Minibinder variants against a LytR attenuator

The binder covers a stretch of β-sheet, with its bordering loops and a little helix, on the LytR cell envelope-related transcriptional attenuator from Streptosporangiaceae. This surface mixes aromatic and aliphatic side chains with charged ones. The binder has 65 residues, forming a short strand, a loop and two helices. All structures and outcomes here are computed predictions, unverified by measurement.

Target sequence: MAMSSRARLVRSAILLTASLLMSGCVTTWQVDPAVLDEVRSVGKVIGEVTYDGIWEDTNDIVTTFVIDVGGKSGPDSVDRAIDLLGGRGWKALRTDLPASVTMGSPKWGNDQLVVRPFDPREVKNEPEIEKEISRKSPDPEALVVVLAWEGASED

Starting binder sequence: MEIDKSEYFPGLPKEEQLKYRNEIIYLISKYPGYLLNISKLSEEEREEIIKEMREEFKEFIKERQ

Predicted complex (target, then binder):
Amino acid sequence: MAMSSRARLVRSAILLTASLLMSGCVTTWQVDPAVLDEVRSVGKVIGEVTYDGIWEDTNDIVTTFVIDVGGKSGPDSVDRAIDLLGGRGWKALRTDLPASVTMGSPKWGNDQLVVRPFDPREVKNEPEIEKEISRKSPDPEALVVVLAWEGASED
Amino acid sequence: MEIDKSEYFPGLPKEEQLKYRNEIIYLISKYPGYLLNISKLSEEEREEIIKEMREEFKEFIKERQ
Repeated sequence: MAMSSRARLVRSAILLTASLLMSGCVTTWQVDPAVLDEVRSVGKVIGEVTYDGIWEDTNDIVTTFVIDVGGKSGPDSVDRAIDLLGGRGWKALRTDLPASVTMGSPKWGNDQLVVRPFDPREVKNEPEIEKEISRKSPDPEALVVVLAWEGASED
Repeated sequence: MEIDKSEYFPGLPKEEQLKYRNEIIYLISKYPGYLLNISKLSEEEREEIIKEMREEFKEFIKERQ
């Protein structure tokens, strides 16, 4: 007894759907490279790392900078970084001081920055990174961190 | 370097993952340094940070309702 055309169509649709899900389009979000250049310009970049934040078929590329902006403390350095980024058109979207400020820019769509104090615990078990930071900066507690990623549309 | 975000919010449906994408990235980025190399934190430190992230995430969701 031959299978009906409907049964064959359903089986084929299931296989195509499973193949699309298995091979899945990876959606990757990342900032415009020019945003990274603007962040690098606010001070002496002590370190820069990029990570892939993976969740199933999505990848959020986040670039993290450790920057010396000439501040006297973590909070002072955050204030200085916010001012410098403000001069480039970045505006605070969310303020959760003393911990962090999230910034956006009309020029860069949904790209977002988070500005926060550097915490030396971030490199607690990374002796090569600790050594590099100490070589490049005499006062690690006065460094600022800026993270950059492409955000989702609010609406 | 790869960070598996499902470790922080296990069981979150994909629709909610996408809906709250900015909040999740913000929470991960807000906490110092542990997220750059979470495998090198003590299990206690990692559990405490993740617990705090989840509680704050619940407040984000509650506020949007």

Each trial edits the parent sequence, meaning the best binder so far, and is compared with it.

Trial 1. With arginine in place of Phe60, the predicted grip on the target is tighter than before. The phenylalanine, in the second helix, has no steady partner, whereas arginine lies against target Arg94. Neighboring positive charges do not readily explain a gain, which may instead come from binder Tyr34 newly meeting target Tyr51, Val62 and Leu147. The edit is carried forward.

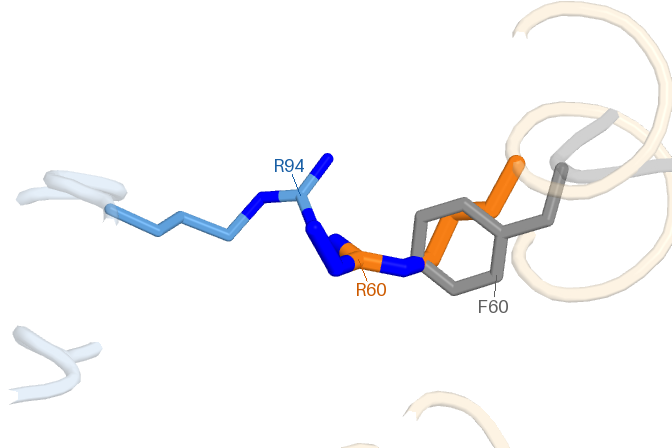
Arginine in place of Phe60 beside target Arg94, with the old side chain gray, the new one orange and target residues blue. Only one of the repeated predictions is pictured each time, with dashes for its possible hydrogen bonds; the description keeps to bonds found in a majority of the models.

Trial 2. The variant with proline in place of Ile3, glutamine in place of Lys5 and methionine in place of Gln17 has lower predicted affinity than the parent sequence. Ile3 pairs its backbone with target Asp52 and Ile54, and proline, lacking an amide hydrogen, loses that pairing. Position 5 gives up its bonds to target Ile54 and Asp60, and position 17 its hydrogen bond to target Glu56. Disrupted strand pairing is a likely cause, though no edit is isolated.

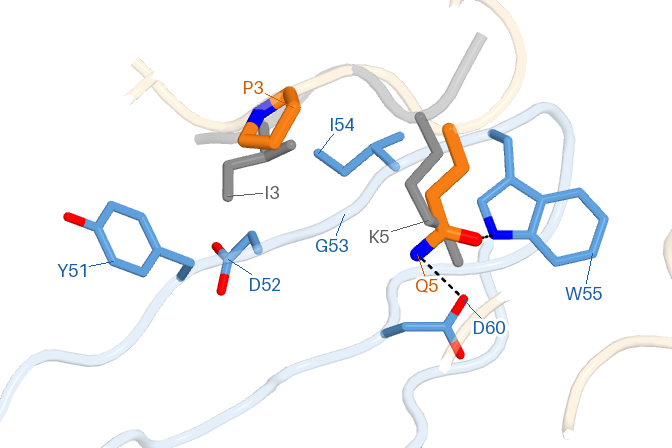
Proline in place of Ile3 and glutamine in place of Lys5, with target Tyr51 through Trp55 and Asp60.

Trial 3. Given arginine in place of Pro32, binding is expected to be essentially unaltered. The proline, in the first helix, rests against target Glu122. Arginine only grazes that residue and forms no salt bridge despite the opposite charges. The parent sequence stays.

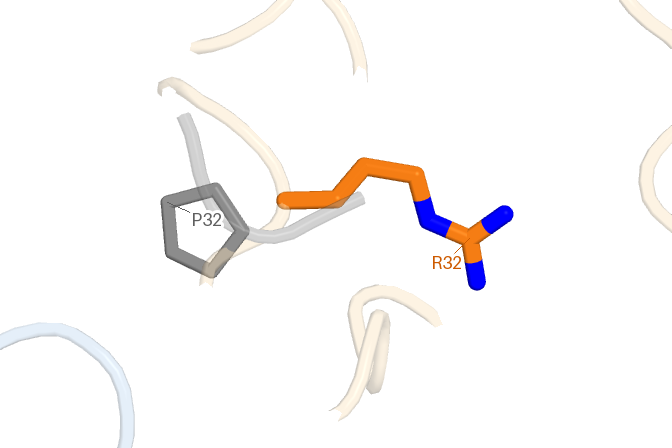
Arginine in place of Pro32, with the old binder laid onto the new pose.

Trial 4. With glutamate in place of Asn22, leucine in place of Pro32 and lysine in place of Glu63, the modelled grip is far tighter. Asn22, in the first helix, contacts target Gly151 and Ala152. In a shifted pose, glutamate instead forms a salt bridge with target Arg94, hydrogen-bonds to Thr102 and lies against Trp149. Leu32 loses the proline's contact, and Lys63 only brushes target Asp96. The contacts point to Glu22, but the gain belongs to the three edits together, and all are carried forward.

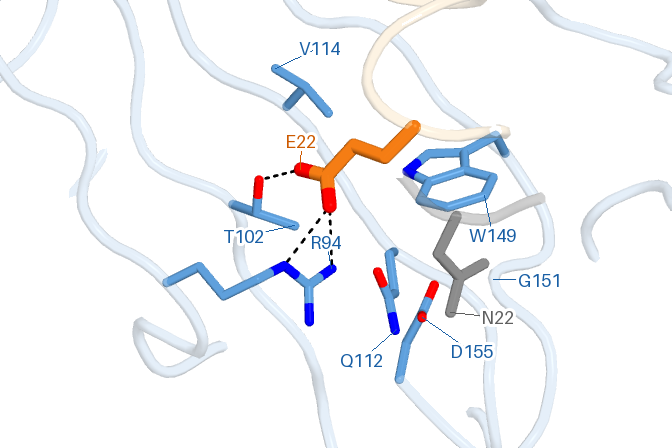
Glutamate in place of Asn22, with target residues including Arg94, Thr102, Trp149 and Gly151.

Trial 5. The variant with tyrosine in place of Lys30 has predicted affinity similar to that of the parent sequence. This first-helix lysine hardly reaches target Arg116 and Glu122, while tyrosine rests on both and hydrogen-bonds to target Asp119. Binder Arg60, however, loses a salt bridge with target Asp96, which may offset the gain. The edit is not kept.

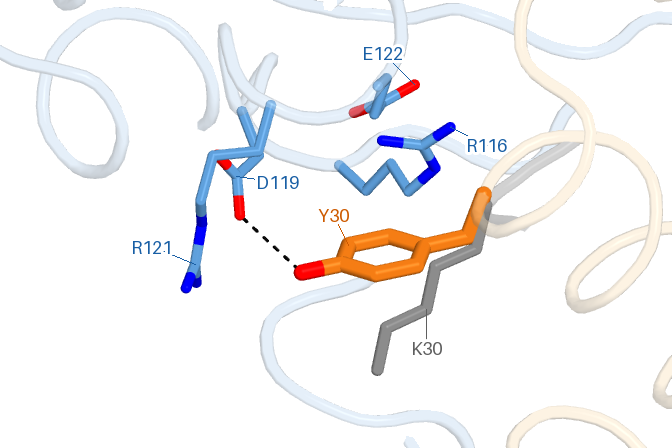
Tyrosine in place of Lys30, with target Arg116, Asp119, Arg121 and Glu122.

Trial 6. Given valine in place of Glu22, binding is expected to be greatly diminished. Short, nonpolar valine keeps none of the glutamate's contacts with target Arg94, Thr102 and Trp149, and the binder sits differently on the target. This single edit supports the idea that Glu22 holds the first helix in position.

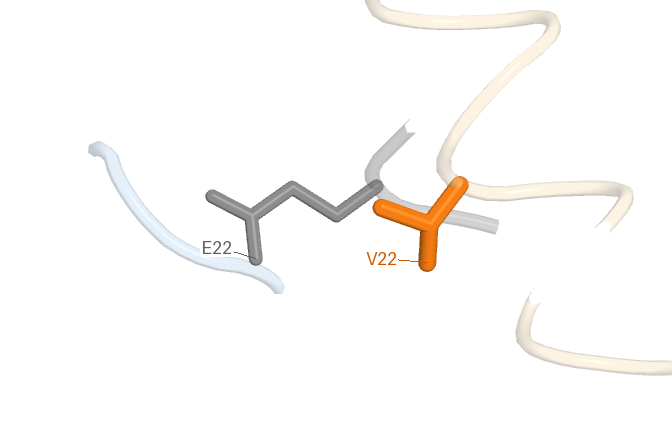
Valine in place of Glu22, with the old binder laid onto the new pose.

Trial 7. With lysine in place of Leu36, the computed grip is tighter than before. The leucine, in the first helix, only skims target Glu126, whereas lysine lies along it and forms a salt bridge, plausibly a better match for an acidic loop residue. Binder Leu32 also settles on target Val49 and Tyr51, and binder Ser29 trades contact with target Leu147 for a hydrogen bond to Thr64. The edit is carried forward.

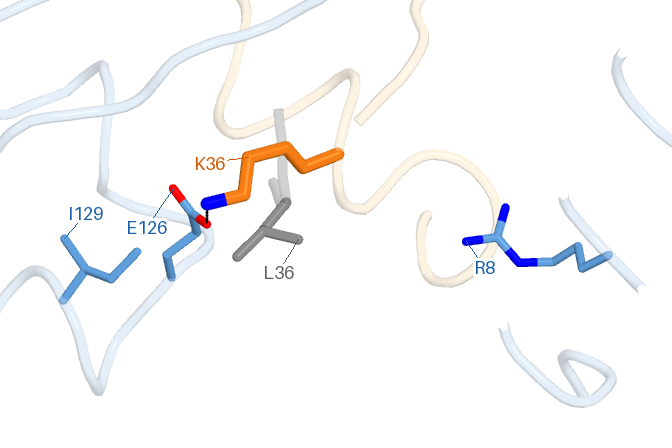
Lysine in place of Leu36, with target Arg8, Glu126 and Ile129.

Trial 8. The variant with valine in place of Gly11, arginine in place of Gln17 and glycine in place of Ile25 has far lower predicted affinity. It cannot be placed reliably on the target, so only the old contacts offer clues. Gly11 has no steady partner, Gln17 touches target Trp55, and Ile25 covers target Val62, Leu147 and Trp149. Glycine at 25 would strip that hydrophobic cover and could loosen the helix, making it the likeliest of the three causes.

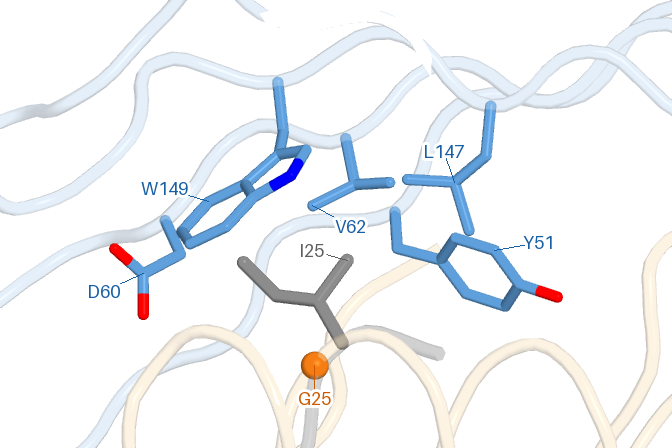
Glycine in place of Ile25, with target Tyr51, Asp60, Val62, Leu147 and Trp149.

Trial 9. Given leucine in place of Ser6, binding is expected to be much diminished. The small loop serine sits against target Trp55, but leucine finds no lasting contact. Binder Met1 and Ile3 also lose their backbone hydrogen bonds to target Asp52, suggesting that the bulkier residue unsettles the neighboring strand.

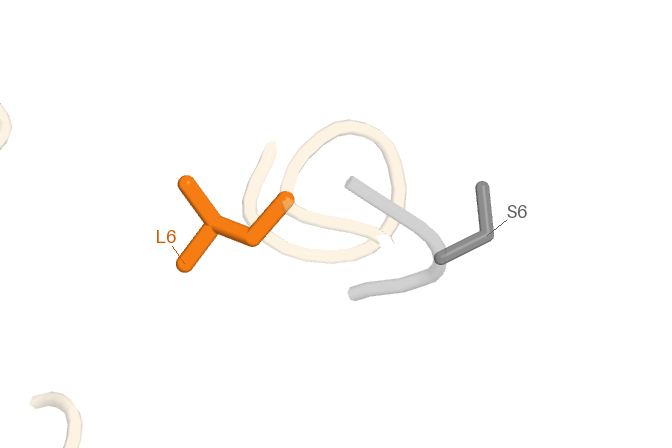
Leucine in place of Ser6, with the old binder laid onto the new pose.

Trial 10. With histidine in place of Glu2, phenylalanine in place of Gln17 and glutamine in place of Ile28, the predicted grip is far looser. The positions keep their respective target partners, Ile54, Trp55 and Tyr51, and histidine adds a hydrogen bond to target Asp52, so these contacts explain little. Binder Leu32 does leave target Val49 and Tyr51, and binder Ser29 loses its bond to target Thr64. Polar glutamine may disturb this hydrophobic patch, but it is not tested alone.

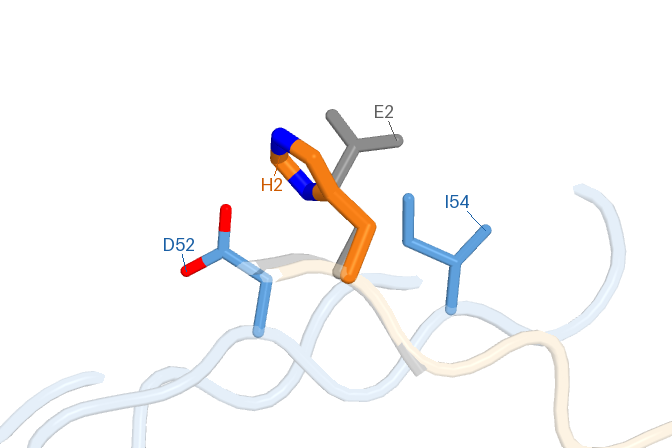
Histidine in place of Glu2, with target Asp52 and Ile54.

Trial 11. The variant with valine in place of Arg21 has far lower computed affinity than the parent sequence. From the first helix, arginine lies against target Trp29 and Trp149, forms a salt bridge with Asp60 and hydrogen-bonds to the backbone of Glu150. Valine has neither the reach nor the charge for this, which probably explains why no dependable binding pose emerges.

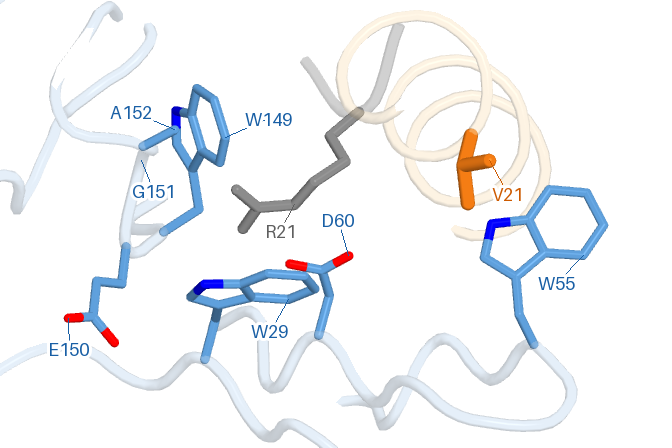
Valine in place of Arg21, laid onto the earlier pose, with target residues including Trp29, Asp60, Trp149 and Glu150.

Trial 12. Given serine in place of Ile3, tryptophan in place of Lys5 and asparagine in place of Lys63, binding is expected to be sharply diminished. Position 3 moves from target Tyr51 to Trp55 and loses its backbone pairing. Tryptophan reaches target Leu16, but the two lysines' salt bridges, to target Asp60 and Asp96, are gone. The displaced strand may matter most, though the edits cannot be separated.

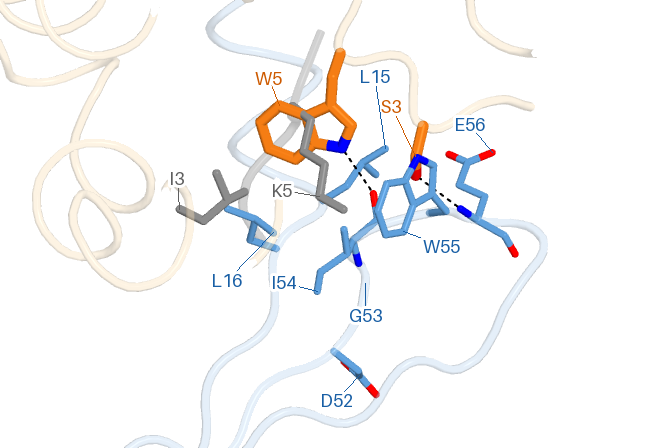
Serine in place of Ile3 and tryptophan in place of Lys5, with target Leu15, Leu16 and Asp52 through Glu56.

Trial 13. With glutamine in place of Glu2, tryptophan in place of Ile3 and serine in place of Lys30, the modelled grip is much looser. Glutamine still touches target Ile54, tryptophan keeps the backbone pairing, and position 30 remains marginal. Yet the pose shifts, parting binder Arg21 from target Trp149 and breaking the hydrogen bond from binder Glu22 to target Thr102. The bulk of tryptophan is one possible cause.

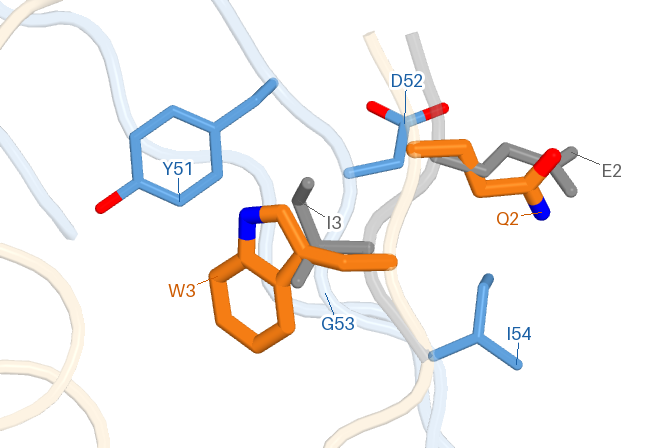
Glutamine in place of Glu2 and tryptophan in place of Ile3, with target Tyr51 through Ile54.

Trial 14. The variant with histidine in place of Tyr34 has about the same predicted affinity. The first-helix tyrosine hydrogen-bonds to the backbone of target Arg121 and touches Asn125, while histidine bonds to target Asn125 and touches Lys124. Either polar ring seems to suit this loop, and the parent sequence stays.

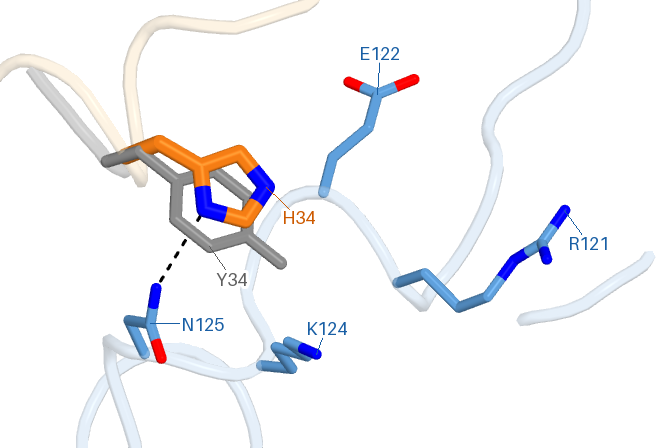
Histidine in place of Tyr34, with target Arg121, Glu122, Lys124 and Asn125.

Trial 15. Given leucine in place of Lys5, binding is expected to be about unaltered. Leucine loses the salt bridge with target Asp60 but still lies along target Gly53, Ile54 and Trp55 and keeps the backbone bond to Ile54. Packing and backbone pairing therefore appear to count for more than charge at this loop position. The edit is not kept.

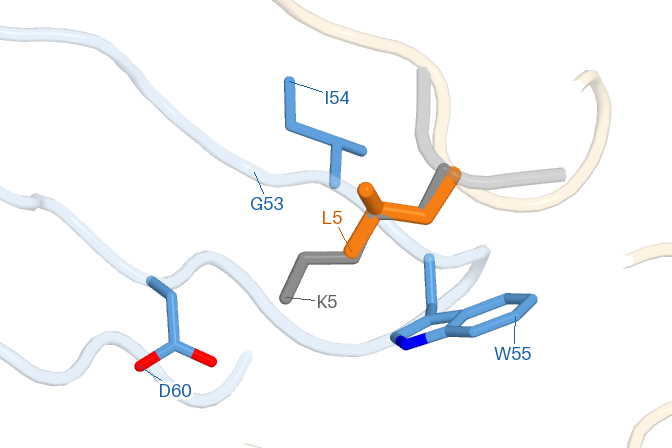
Leucine in place of Lys5, with target Gly53, Ile54, Trp55 and Asp60.

Trial 16. With serine in place of Leu32, the predicted grip is looser than before. Leucine covers target Val49 and Tyr51, whereas small, polar serine holds no steady contact. Binder Ile25 and Ser29 also lose hydrogen bonds to target Tyr51 and Thr64. A hydrophobic side chain here probably helps seat the helix on the sheet.

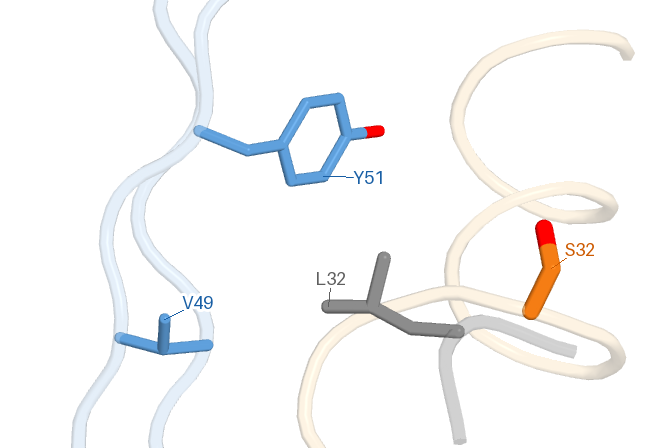
Serine in place of Leu32, with target Val49 and Tyr51.

The best design overall is the variant from trial 7, which is predicted to bind far better than the start. It differs from the starting binder by Glu22, Leu32, Lys36, Arg60 and Lys63.

Final binder sequence: MEIDKSEYFPGLPKEEQLKYREEIIYLISKYLGYLKNISKLSEEEREEIIKEMREEFKERIKKRQ

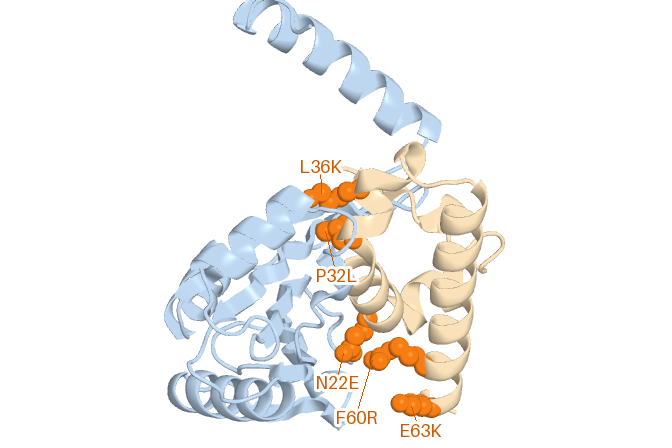
The final complex, with the target pale blue, the binder pale orange and side chains that differ from the start as orange spheres.

The predictions favor a first helix anchored by two charged residues: Arg21, reaching target Asp60 beside Trp29 and Trp149, and Glu22, meeting target Arg94 and Thr102. Valine at either position is very costly. They also favor aliphatic side chains at binder positions 25, 28 and 32, over target Val49, Tyr51, Val62, Leu147 and Trp149, although only position 32 is tested alone.

At the binder's N-terminus, the favored arrangement pairs the backbone with target Asp52 and Ile54, with isoleucine at position 3 and a small residue, serine, at position 6 against target Trp55. Leucine at 6 is best avoided. So, on the weaker evidence of combined edits, are proline, serine or tryptophan at 3, glycine at 25 and glutamine at 28.

Around the rim, the predictions favor positive side chains facing the target's acids: binder Lys36 at target Glu126 and, less certainly, binder Arg60 and Lys63 at target Asp96. Binder positions 5, 30 and 34 allow some freedom, accepting leucine, tyrosine and histidine respectively with little change in expected affinity.